Design review of an antibody Fv against the CHROMATIN REMODELING 5 chromo domain

The target was the chromo domain of Arabidopsis thaliana CHROMATIN REMODELING 5: DVIEKVLWHQLKGMGEDVQTNNKSTVPVLVSQLFDTEPDWNEMEFLIKWKGQSHLHCQWKTLSDLQNLSGFKKVLNYTKK

The starting Fv, numbered sequentially along each chain, was: VH: QVQLVQSGAEVKKPGASVKVSCKASGYTFITHAMNWMRQAPGQGLEWMGWIFPLDGVIKYADKFQGRVTFTLDTSISTAYMELSRLRSDDTAVYYCARTGPGGYHALDYWGQGTLVTVSS VL: DVVMTQSPLSLPVTLGQPASISCRSSQSLLYSDGTNYLHWYLQKPGQSPQLLIYKASNRASGVPDRFSGSGSGTDFTLKISRVEAEDVGVYYCMQSTDATITFGQGTKLEIK

Predicted starting complex, target first:
Amino acid sequence: DVIEKVLWHQLKGMGEDVQTNNKSTVPVLVSQLFDTEPDWNEMEFLIKWKGQSHLHCQWKTLSDLQNLSGFKKVLNYTKK
Amino acid sequence: QVQLVQSGAEVKKPGASVKVSCKASGYTFITHAMNWMRQAPGQGLEWMGWIFPLDGVIKYADKFQGRVTFTLDTSISTAYMELSRLRSDDTAVYYCARTGPGGYHALDYWGQGTLVTVSS
Amino acid sequence: DVVMTQSPLSLPVTLGQPASISCRSSQSLLYSDGTNYLHWYLQKPGQSPQLLIYKASNRASGVPDRFSGSGSGTDFTLKISRVEAEDVGVYYCMQSTDATITFGQGTKLEIK
Repeated sequence: DVIEKVLWHQLKGMGEDVQTNNKSTVPVLVSQLFDTEPDWNEMEFLIKWKGQSHLHCQWKTLSDLQNLSGFKKVLNYTKK
Repeated sequence: QVQLVQSGAEVKKPGASVKVSCKASGYTFITHAMNWMRQAPGQGLEWMGWIFPLDGVIKYADKFQGRVTFTLDTSISTAYMELSRLRSDDTAVYYCARTGPGGYHALDYWGQGTLVTVSS
Repeated sequence: DVVMTQSPLSLPVTLGQPASISCRSSQSLLYSDGTNYLHWYLQKPGQSPQLLIYKASNRASGVPDRFSGSGSGTDFTLKISRVEAEDVGVYYCMQSTDATITFGQGTKLEIK
């Protein structure tokens, strides 16, 4: 798989499964909103894959992405 | 909890347009494709297309290309479907439903439906 | 376009008996990631459709285990091991393998 672009990010475990209202068991506290830079190792990224439709986009962690073609796009996203 | 609430029923004349709204709550609106389907009385489900709110990418079903327009107001987590040059055979219940990211592509939450009646 | 064909279109069943619905696609729904993007929905009378089975064989949350899905590629089956009164409605298969979505014609399940 080749990374085309990073669409979004969120805390790990905040993604929804099919037909579930259950969120991650770790609540996001208001105090975390005052950080000037996210802890990217605690994040997952919504990836658009090259040659695949938006329906196939996936939430992935840095560990999942680090050895894939196009990983520089993830690093560039984190610098914004 | 995830909820999709659609605008109310509409009665239109042939040649007019209709715009149906779908207000989402309980999830991150911009990371899930919003789909539109319709169902004529006594008939099956027909997919009209999807829009991905984050970047505005749209896929229309071929049958509706040129007559349907999807738009968004992300500030109120709302998707819109507008169908133009209405005909009597456009009489149907119109549904919105989301697909989730992460490869399962199912339409896991549906709006309640909006009846659009096209009659002279 | 991927064409989805269901059979039967009408399915009268005695309460407590099994039911089986077939869905066939004109193209393989097996994607390069090894997943079959085939889903089943139930539309009860007067209601919006509700998801029953996703990715051919996975039950959605809250769906009783008397519902099961199977199949791969182009041939898929939804089974209800013991039909209950609440199972009445129209069942649809749906594919979402690439960029477009297609529904089968629907199978109306009725208690006879």

Every structure and outcome here was predicted, and none came from a binding measurement.

The first step was VH Gly102Leu/His105Ile with VL Thr97Asn. The old residues hydrogen-bonded to the target: Gly102 to Cys57, His105 to Leu55 and His56, and Thr97 to His56. Predicted affinity held level, and the start remained the baseline. In a shifted pose, the leucine lay against target Leu46 and Cys57 through Trp59, while the isoleucine still covered Leu55 and His56. Added packing may have offset the lost VH hydrogen bonds.

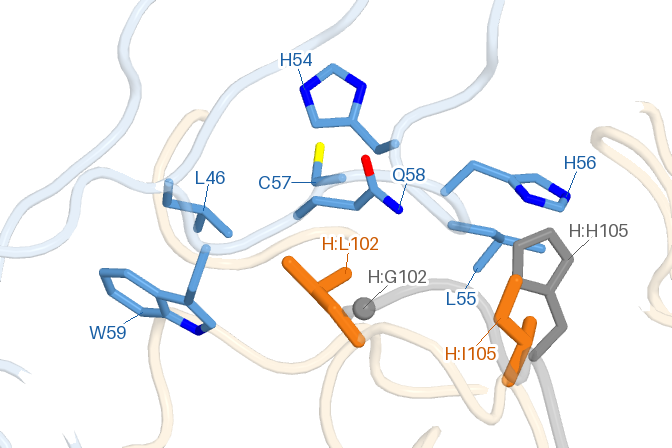
VH Gly102Leu/His105Ile near target Leu55, His56 and Trp59, with old side chains gray, new ones orange and target residues blue. In every panel, a dashed line is a polar contact in that particular model; the text goes by what most predictions agree on, which may be fewer bonds.

Next came VH Asp55Glu/Arg98Tyr with VL Ala60Lys. Only Asp55 had steady contacts, a salt bridge to target Lys5 and a hydrogen bond and packing with His54. No predicted gain or loss emerged. The pose moved, but glutamate kept both partners, probably because it offered the same charged group.

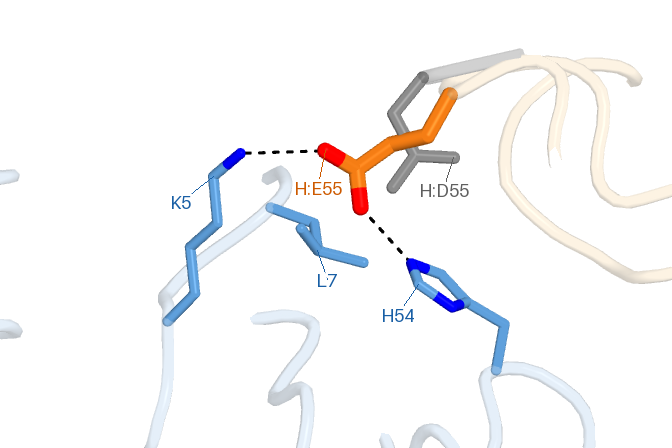
VH Asp55Glu beside target Lys5, Leu7 and His54.

VH Asp55Glu/Gly103Asn/His105Ile replaced the aspartate at target Lys5 and His54, a glycine grazing Cys57, and the histidine on Leu55 and His56. Predicted affinity rose slightly, making this the baseline. Glu55 added packing on target Leu7, Asn103 brushed Glu16 and Gln58, and Ile105 stayed on Leu55 and His56, now joined by VL Ile101 and Ser96. Fuller packing may have helped, though no single change could be credited.

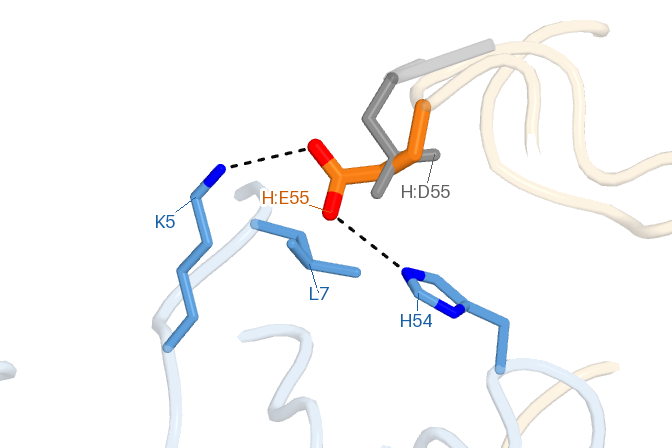
VH Asp55Glu with target Lys5, Leu7 and His54.

VH Glu55Asp/Asn103Gly/Tyr104Gly reversed two of those changes and removed a ring resting on target Glu16 and Asp17. The result was expected to be a weaker binder. The pose shifted, Asp55 held target His54 but missed Lys5 and Leu7, and neither glycine made steady contact. Shorter reach and a more flexible CDR-H3 were plausible causes.

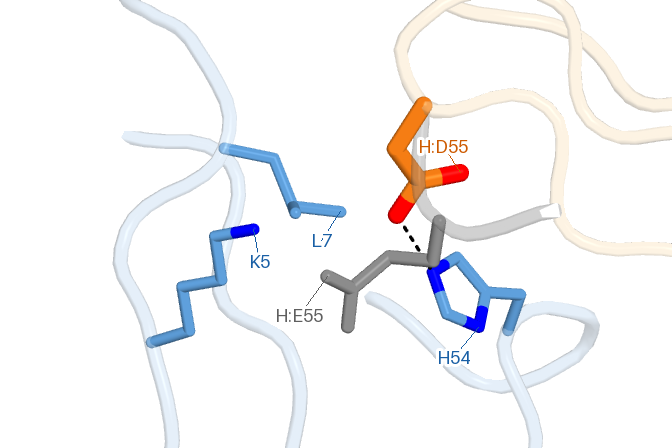
VH Glu55Asp near target Lys5, Leu7 and His54.

VH Pro101Trp/Tyr104Lys exchanged a proline on target Leu46 and Trp59 and the tyrosine on Glu16 and Asp17. Predicted affinity was about the same. Tryptophan spread over target Gly15, Glu16, Glu44 and Trp59, hydrogen-bonding to Glu44, while lysine found no lasting partner. The larger surface apparently brought no net benefit.

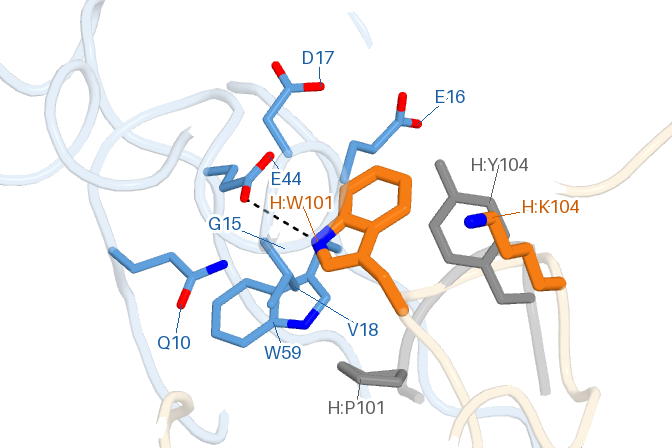
VH Pro101Trp/Tyr104Lys among target Glu16, Asp17, Glu44 and Trp59.

The sixth step paired VH Leu54Val with VL Asp98Asn. The leucine lay on target Leu7 and Trp8, and the aspartate skimmed Ser53, Leu55 and His56. Predicted affinity hardly moved. The shorter valine retained only target Leu7, suggesting that contact with Trp8 from this position was dispensable.

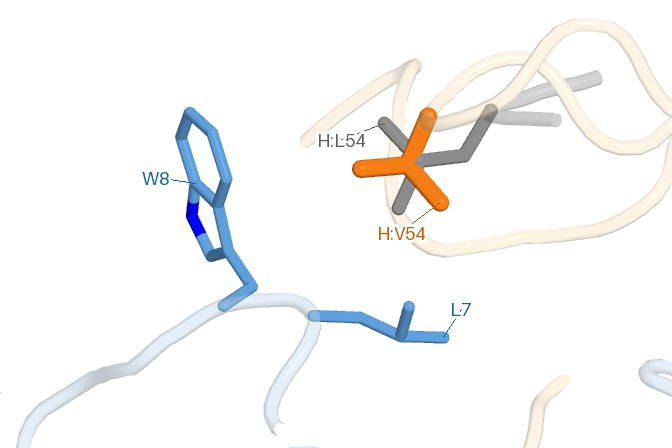
VH Leu54Val beside target Leu7 and Trp8.

VH Tyr104Asp came with VL Ala56Val/Thr97Val. The tyrosine met target Glu16 and Asp17, the alanine had no steady partner, and the threonine's backbone bonded to His56. The prediction was essentially unchanged. Asp104 hydrogen-bonded to the backbone of target Val18, and Val97 kept the His56 bond, presumably because it needed no side-chain hydroxyl.

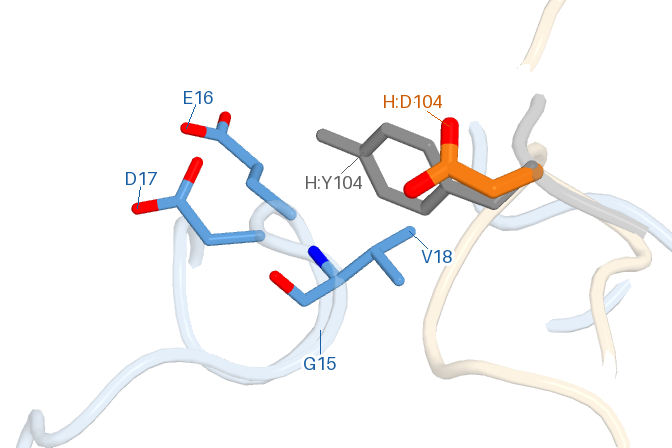
VH Tyr104Asp near target Glu16, Asp17 and Val18.

VH Ile105Leu with VL Thr97Val altered the isoleucine on target Leu55 and His56 and the threonine bonded to His56. Predicted affinity fell. Both replacements kept those contacts, but VH Trp50 left target His54 and VH Pro101 left Trp59. Since Val97 had been tolerated in the previous combination, leucine's different branching was the likelier cause, though it was not tested alone.

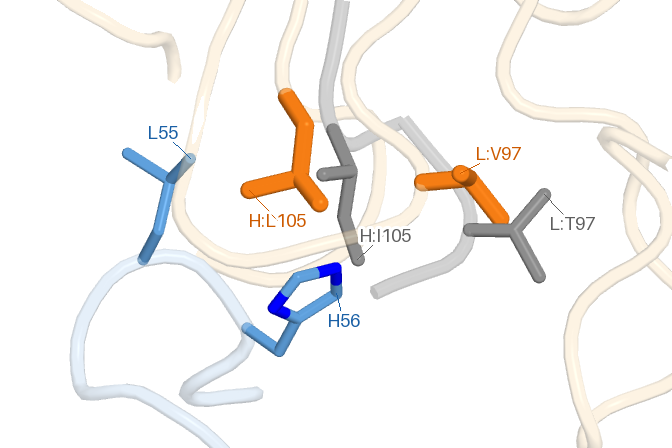
VH Ile105Leu and VL Thr97Val at target Leu55 and His56.

The ninth step combined VH Tyr104Lys, at target Glu16 and Asp17, with VL Thr97Ser/Ile101Thr, at His56 and Leu55 respectively. It gave a predicted loss. Lysine formed a salt bridge with target Glu16, but serine only grazed His56 and threonine lost Leu55. The loosened CDR-L3 contacts probably outweighed the new charge pair.

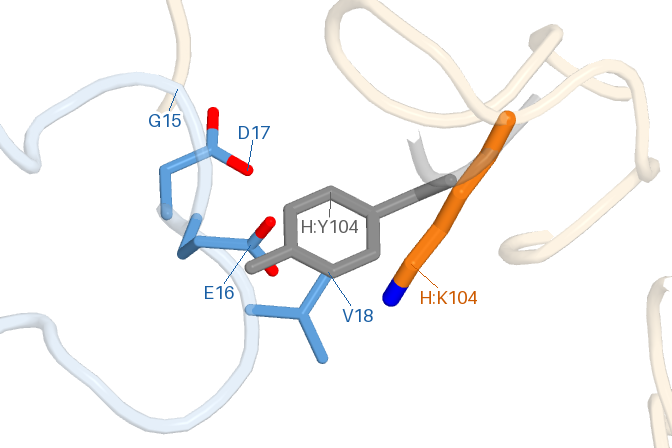
VH Tyr104Lys near target Glu16 and Asp17.

VH Glu55Phe/Tyr104Val replaced the glutamate on target Lys5, Leu7 and His54 and the tyrosine on Glu16 and Asp17. Predicted affinity fell sharply. The complex could not be modelled reliably, leaving no contacts to interpret. Phenylalanine could not have supplied the salt bridge, but valine may also have contributed.

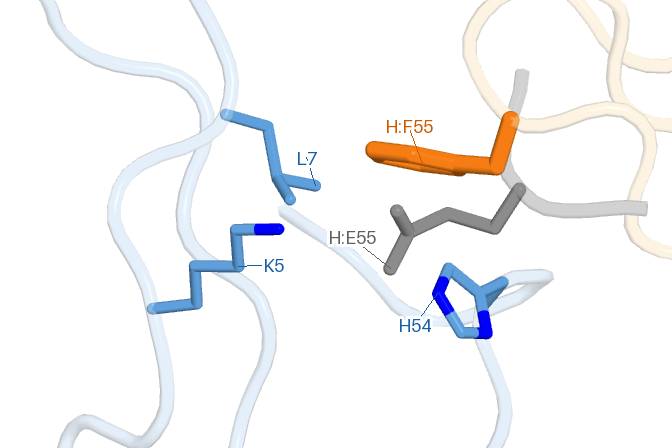
VH Glu55Phe with target Lys5, Leu7 and His54.

VH Phe52His with VL Ser61Leu changed a ring against target Leu7 and His54 and a serine against Gln19. This design was expected to be a weaker binder. In an altered pose, histidine kept only target His54, leucine had no stable contact, and VH Glu55 lost its packing. A polar ring may have suited the hydrophobic Leu7 less well.

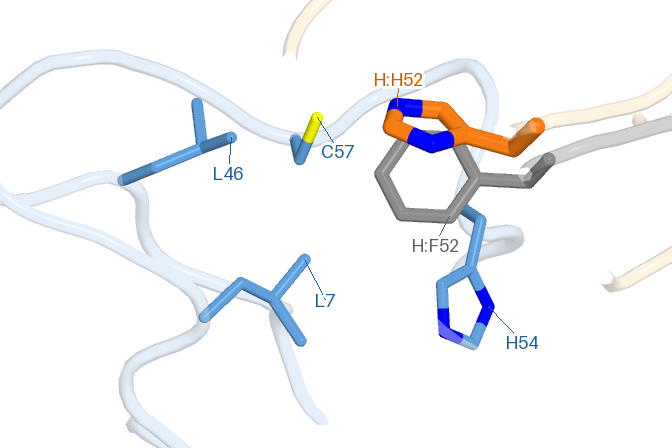
VH Phe52His among target Leu7, Leu46, His54 and Cys57.

Then came VH Asn103Asp/Tyr104Asp with VL Thr35Asn. Asn103 had brushed target Glu16 and Gln58, Tyr104 had covered Glu16 and Asp17, and Thr35 had no regular partner. A predicted loss followed. The aspartates hydrogen-bonded to target Gln58 and Thr20, while VL Ile101 came off Leu55. One acid at VH 104 had been tolerated, but two together may have been repelled by target Glu16 and Asp17.

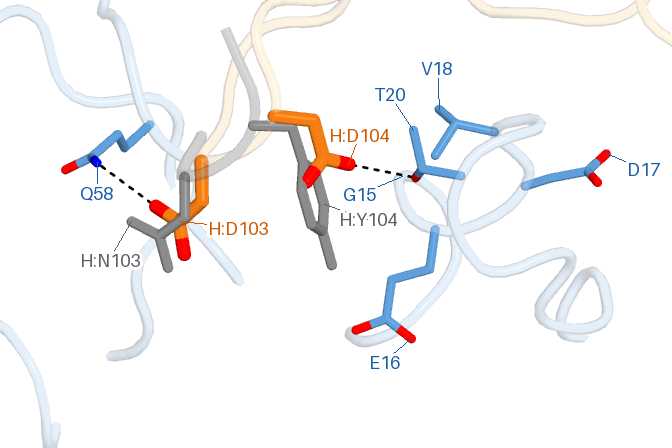
VH Asn103Asp/Tyr104Asp near target Glu16, Asp17, Thr20 and Gln58.

VH Thr28Tyr/Tyr109Thr was tried with VL Tyr54Phe. Thr28 lightly touched target Trp8, Tyr109 skimmed Gln19 and Thr20, and the VL framework tyrosine had no steady contact. Predicted affinity dropped. Tyr28 reached target Thr25 and the Pro27 backbone, Phe54 grazed Gln19, and Thr109 stood clear. VH Pro101 lost target Trp59, but the contacts offered no clear explanation.

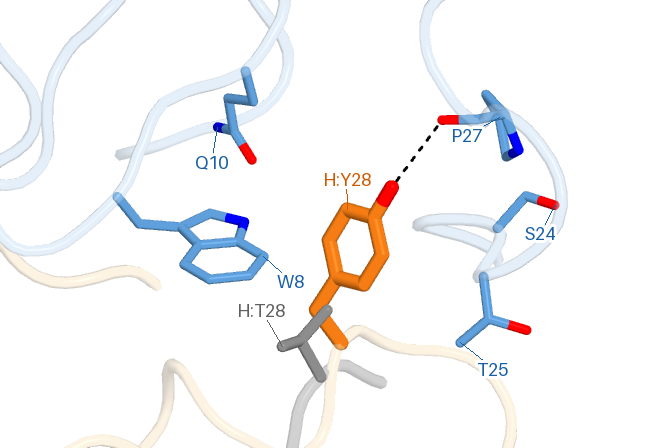
VH Thr28Tyr near target Trp8, Thr25 and Pro27.

VH Ala33His with VL Ile101Pro changed two neighbours of target Leu55, the alanine just reaching it and the isoleucine resting against it. There was a slight predicted gain, and both changes entered the baseline. Both new residues packed against Leu55, and His33 hydrogen-bonded to the target His54 backbone. VH Gly102 and Asn103 also bonded to the backbone at target Gly15 and Trp59. These bonds may have narrowly outweighed packing lost elsewhere.

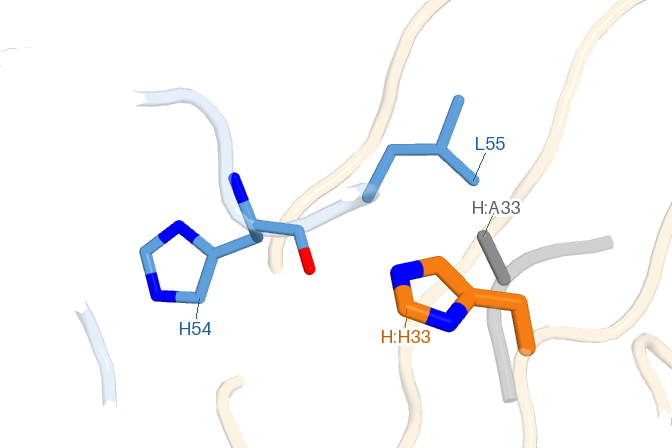
VH Ala33His beside target His54 and Leu55.

VH Tyr109Leu with VL Asp98His replaced residues in faint contact, the first with target Asn21 and the second with Leu55 and His56. Predicted affinity stayed level. Leucine settled on target Thr20 and histidine remained marginal, suggesting that neither added much at the rim.

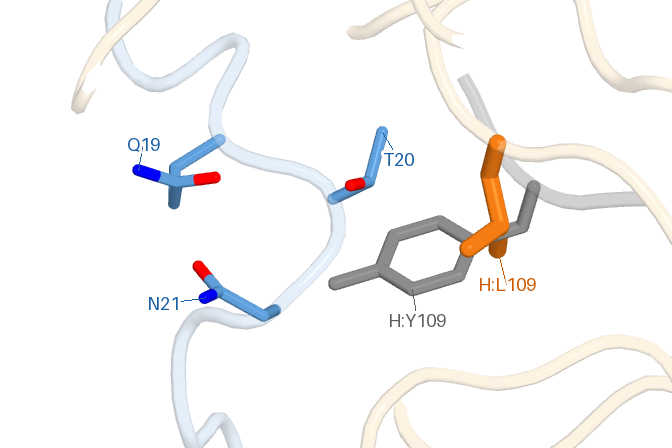
VH Tyr109Leu near target Gln19, Thr20 and Asn21.

VH Tyr104His/Tyr109Asn exchanged one tyrosine lying on target Asp17 and another grazing Asn21. The design was expected to be a stronger binder and became the baseline. Neither new residue made steady contact, although VH Asn103 gained packing on target Trp59. Smaller polar side chains may have let CDR-H3 settle better, but the contacts explained little.

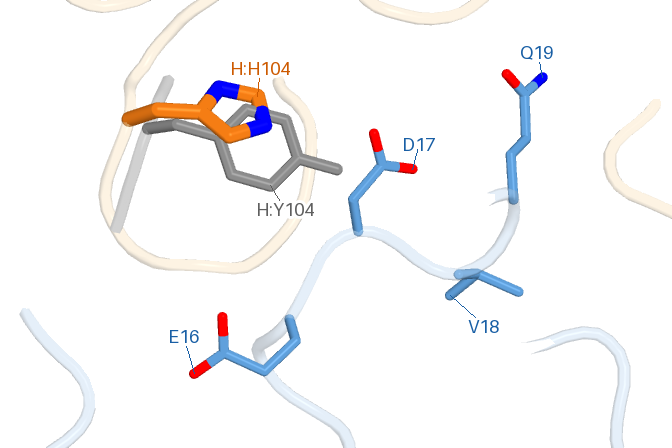
VH Tyr104His near target Glu16, Asp17 and Val18.

That design was the best overall, carrying VH Ala33His/Asp55Glu/Gly103Asn/Tyr104His/His105Ile/Tyr109Asn and VL Ile101Pro. It was expected to be a far stronger binder than the start, with moderate confidence in its modelled interface.

Its sequence was: VH: QVQLVQSGAEVKKPGASVKVSCKASGYTFITHHMNWMRQAPGQGLEWMGWIFPLEGVIKYADKFQGRVTFTLDTSISTAYMELSRLRSDDTAVYYCARTGPGNHIALDNWGQGTLVTVSS VL: DVVMTQSPLSLPVTLGQPASISCRSSQSLLYSDGTNYLHWYLQKPGQSPQLLIYKASNRASGVPDRFSGSGSGTDFTLKISRVEAEDVGVYYCMQSTDATPTFGQGTKLEIK

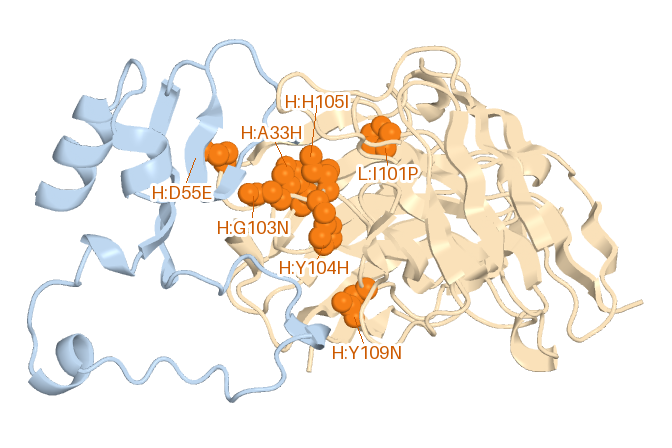
The final complex, with the target pale blue, the binder pale orange and side chains that differ from the start as orange spheres.

The predictions favored close coverage of target His54, Leu55 and His56. That meant a hydrogen-bonding histidine at VH 33, nonpolar packing from VH Trp50, VH Ile105 and VL Pro101, the ring of VL Tyr31, and backbone bonds from VL 96 and 97. Target Leu7 and Trp8 suited hydrophobic partners such as VH Ile30, Phe52 and Leu54, with an acid at VH 55 for target Lys5. In CDR-H3, the favored design placed neutral Asn103 against target Gln58 and Trp59 and needed neither Tyr104 nor Tyr109.

The predictions disfavored combinations containing phenylalanine at VH 55, histidine at VH 52, leucine at VH 105, threonine at VL 101, or paired acids or glycines at VH 103 and 104. Extra contacts at the rim brought no reliable predicted gain. Because every step joined several changes, these preferences for single positions remained inferences.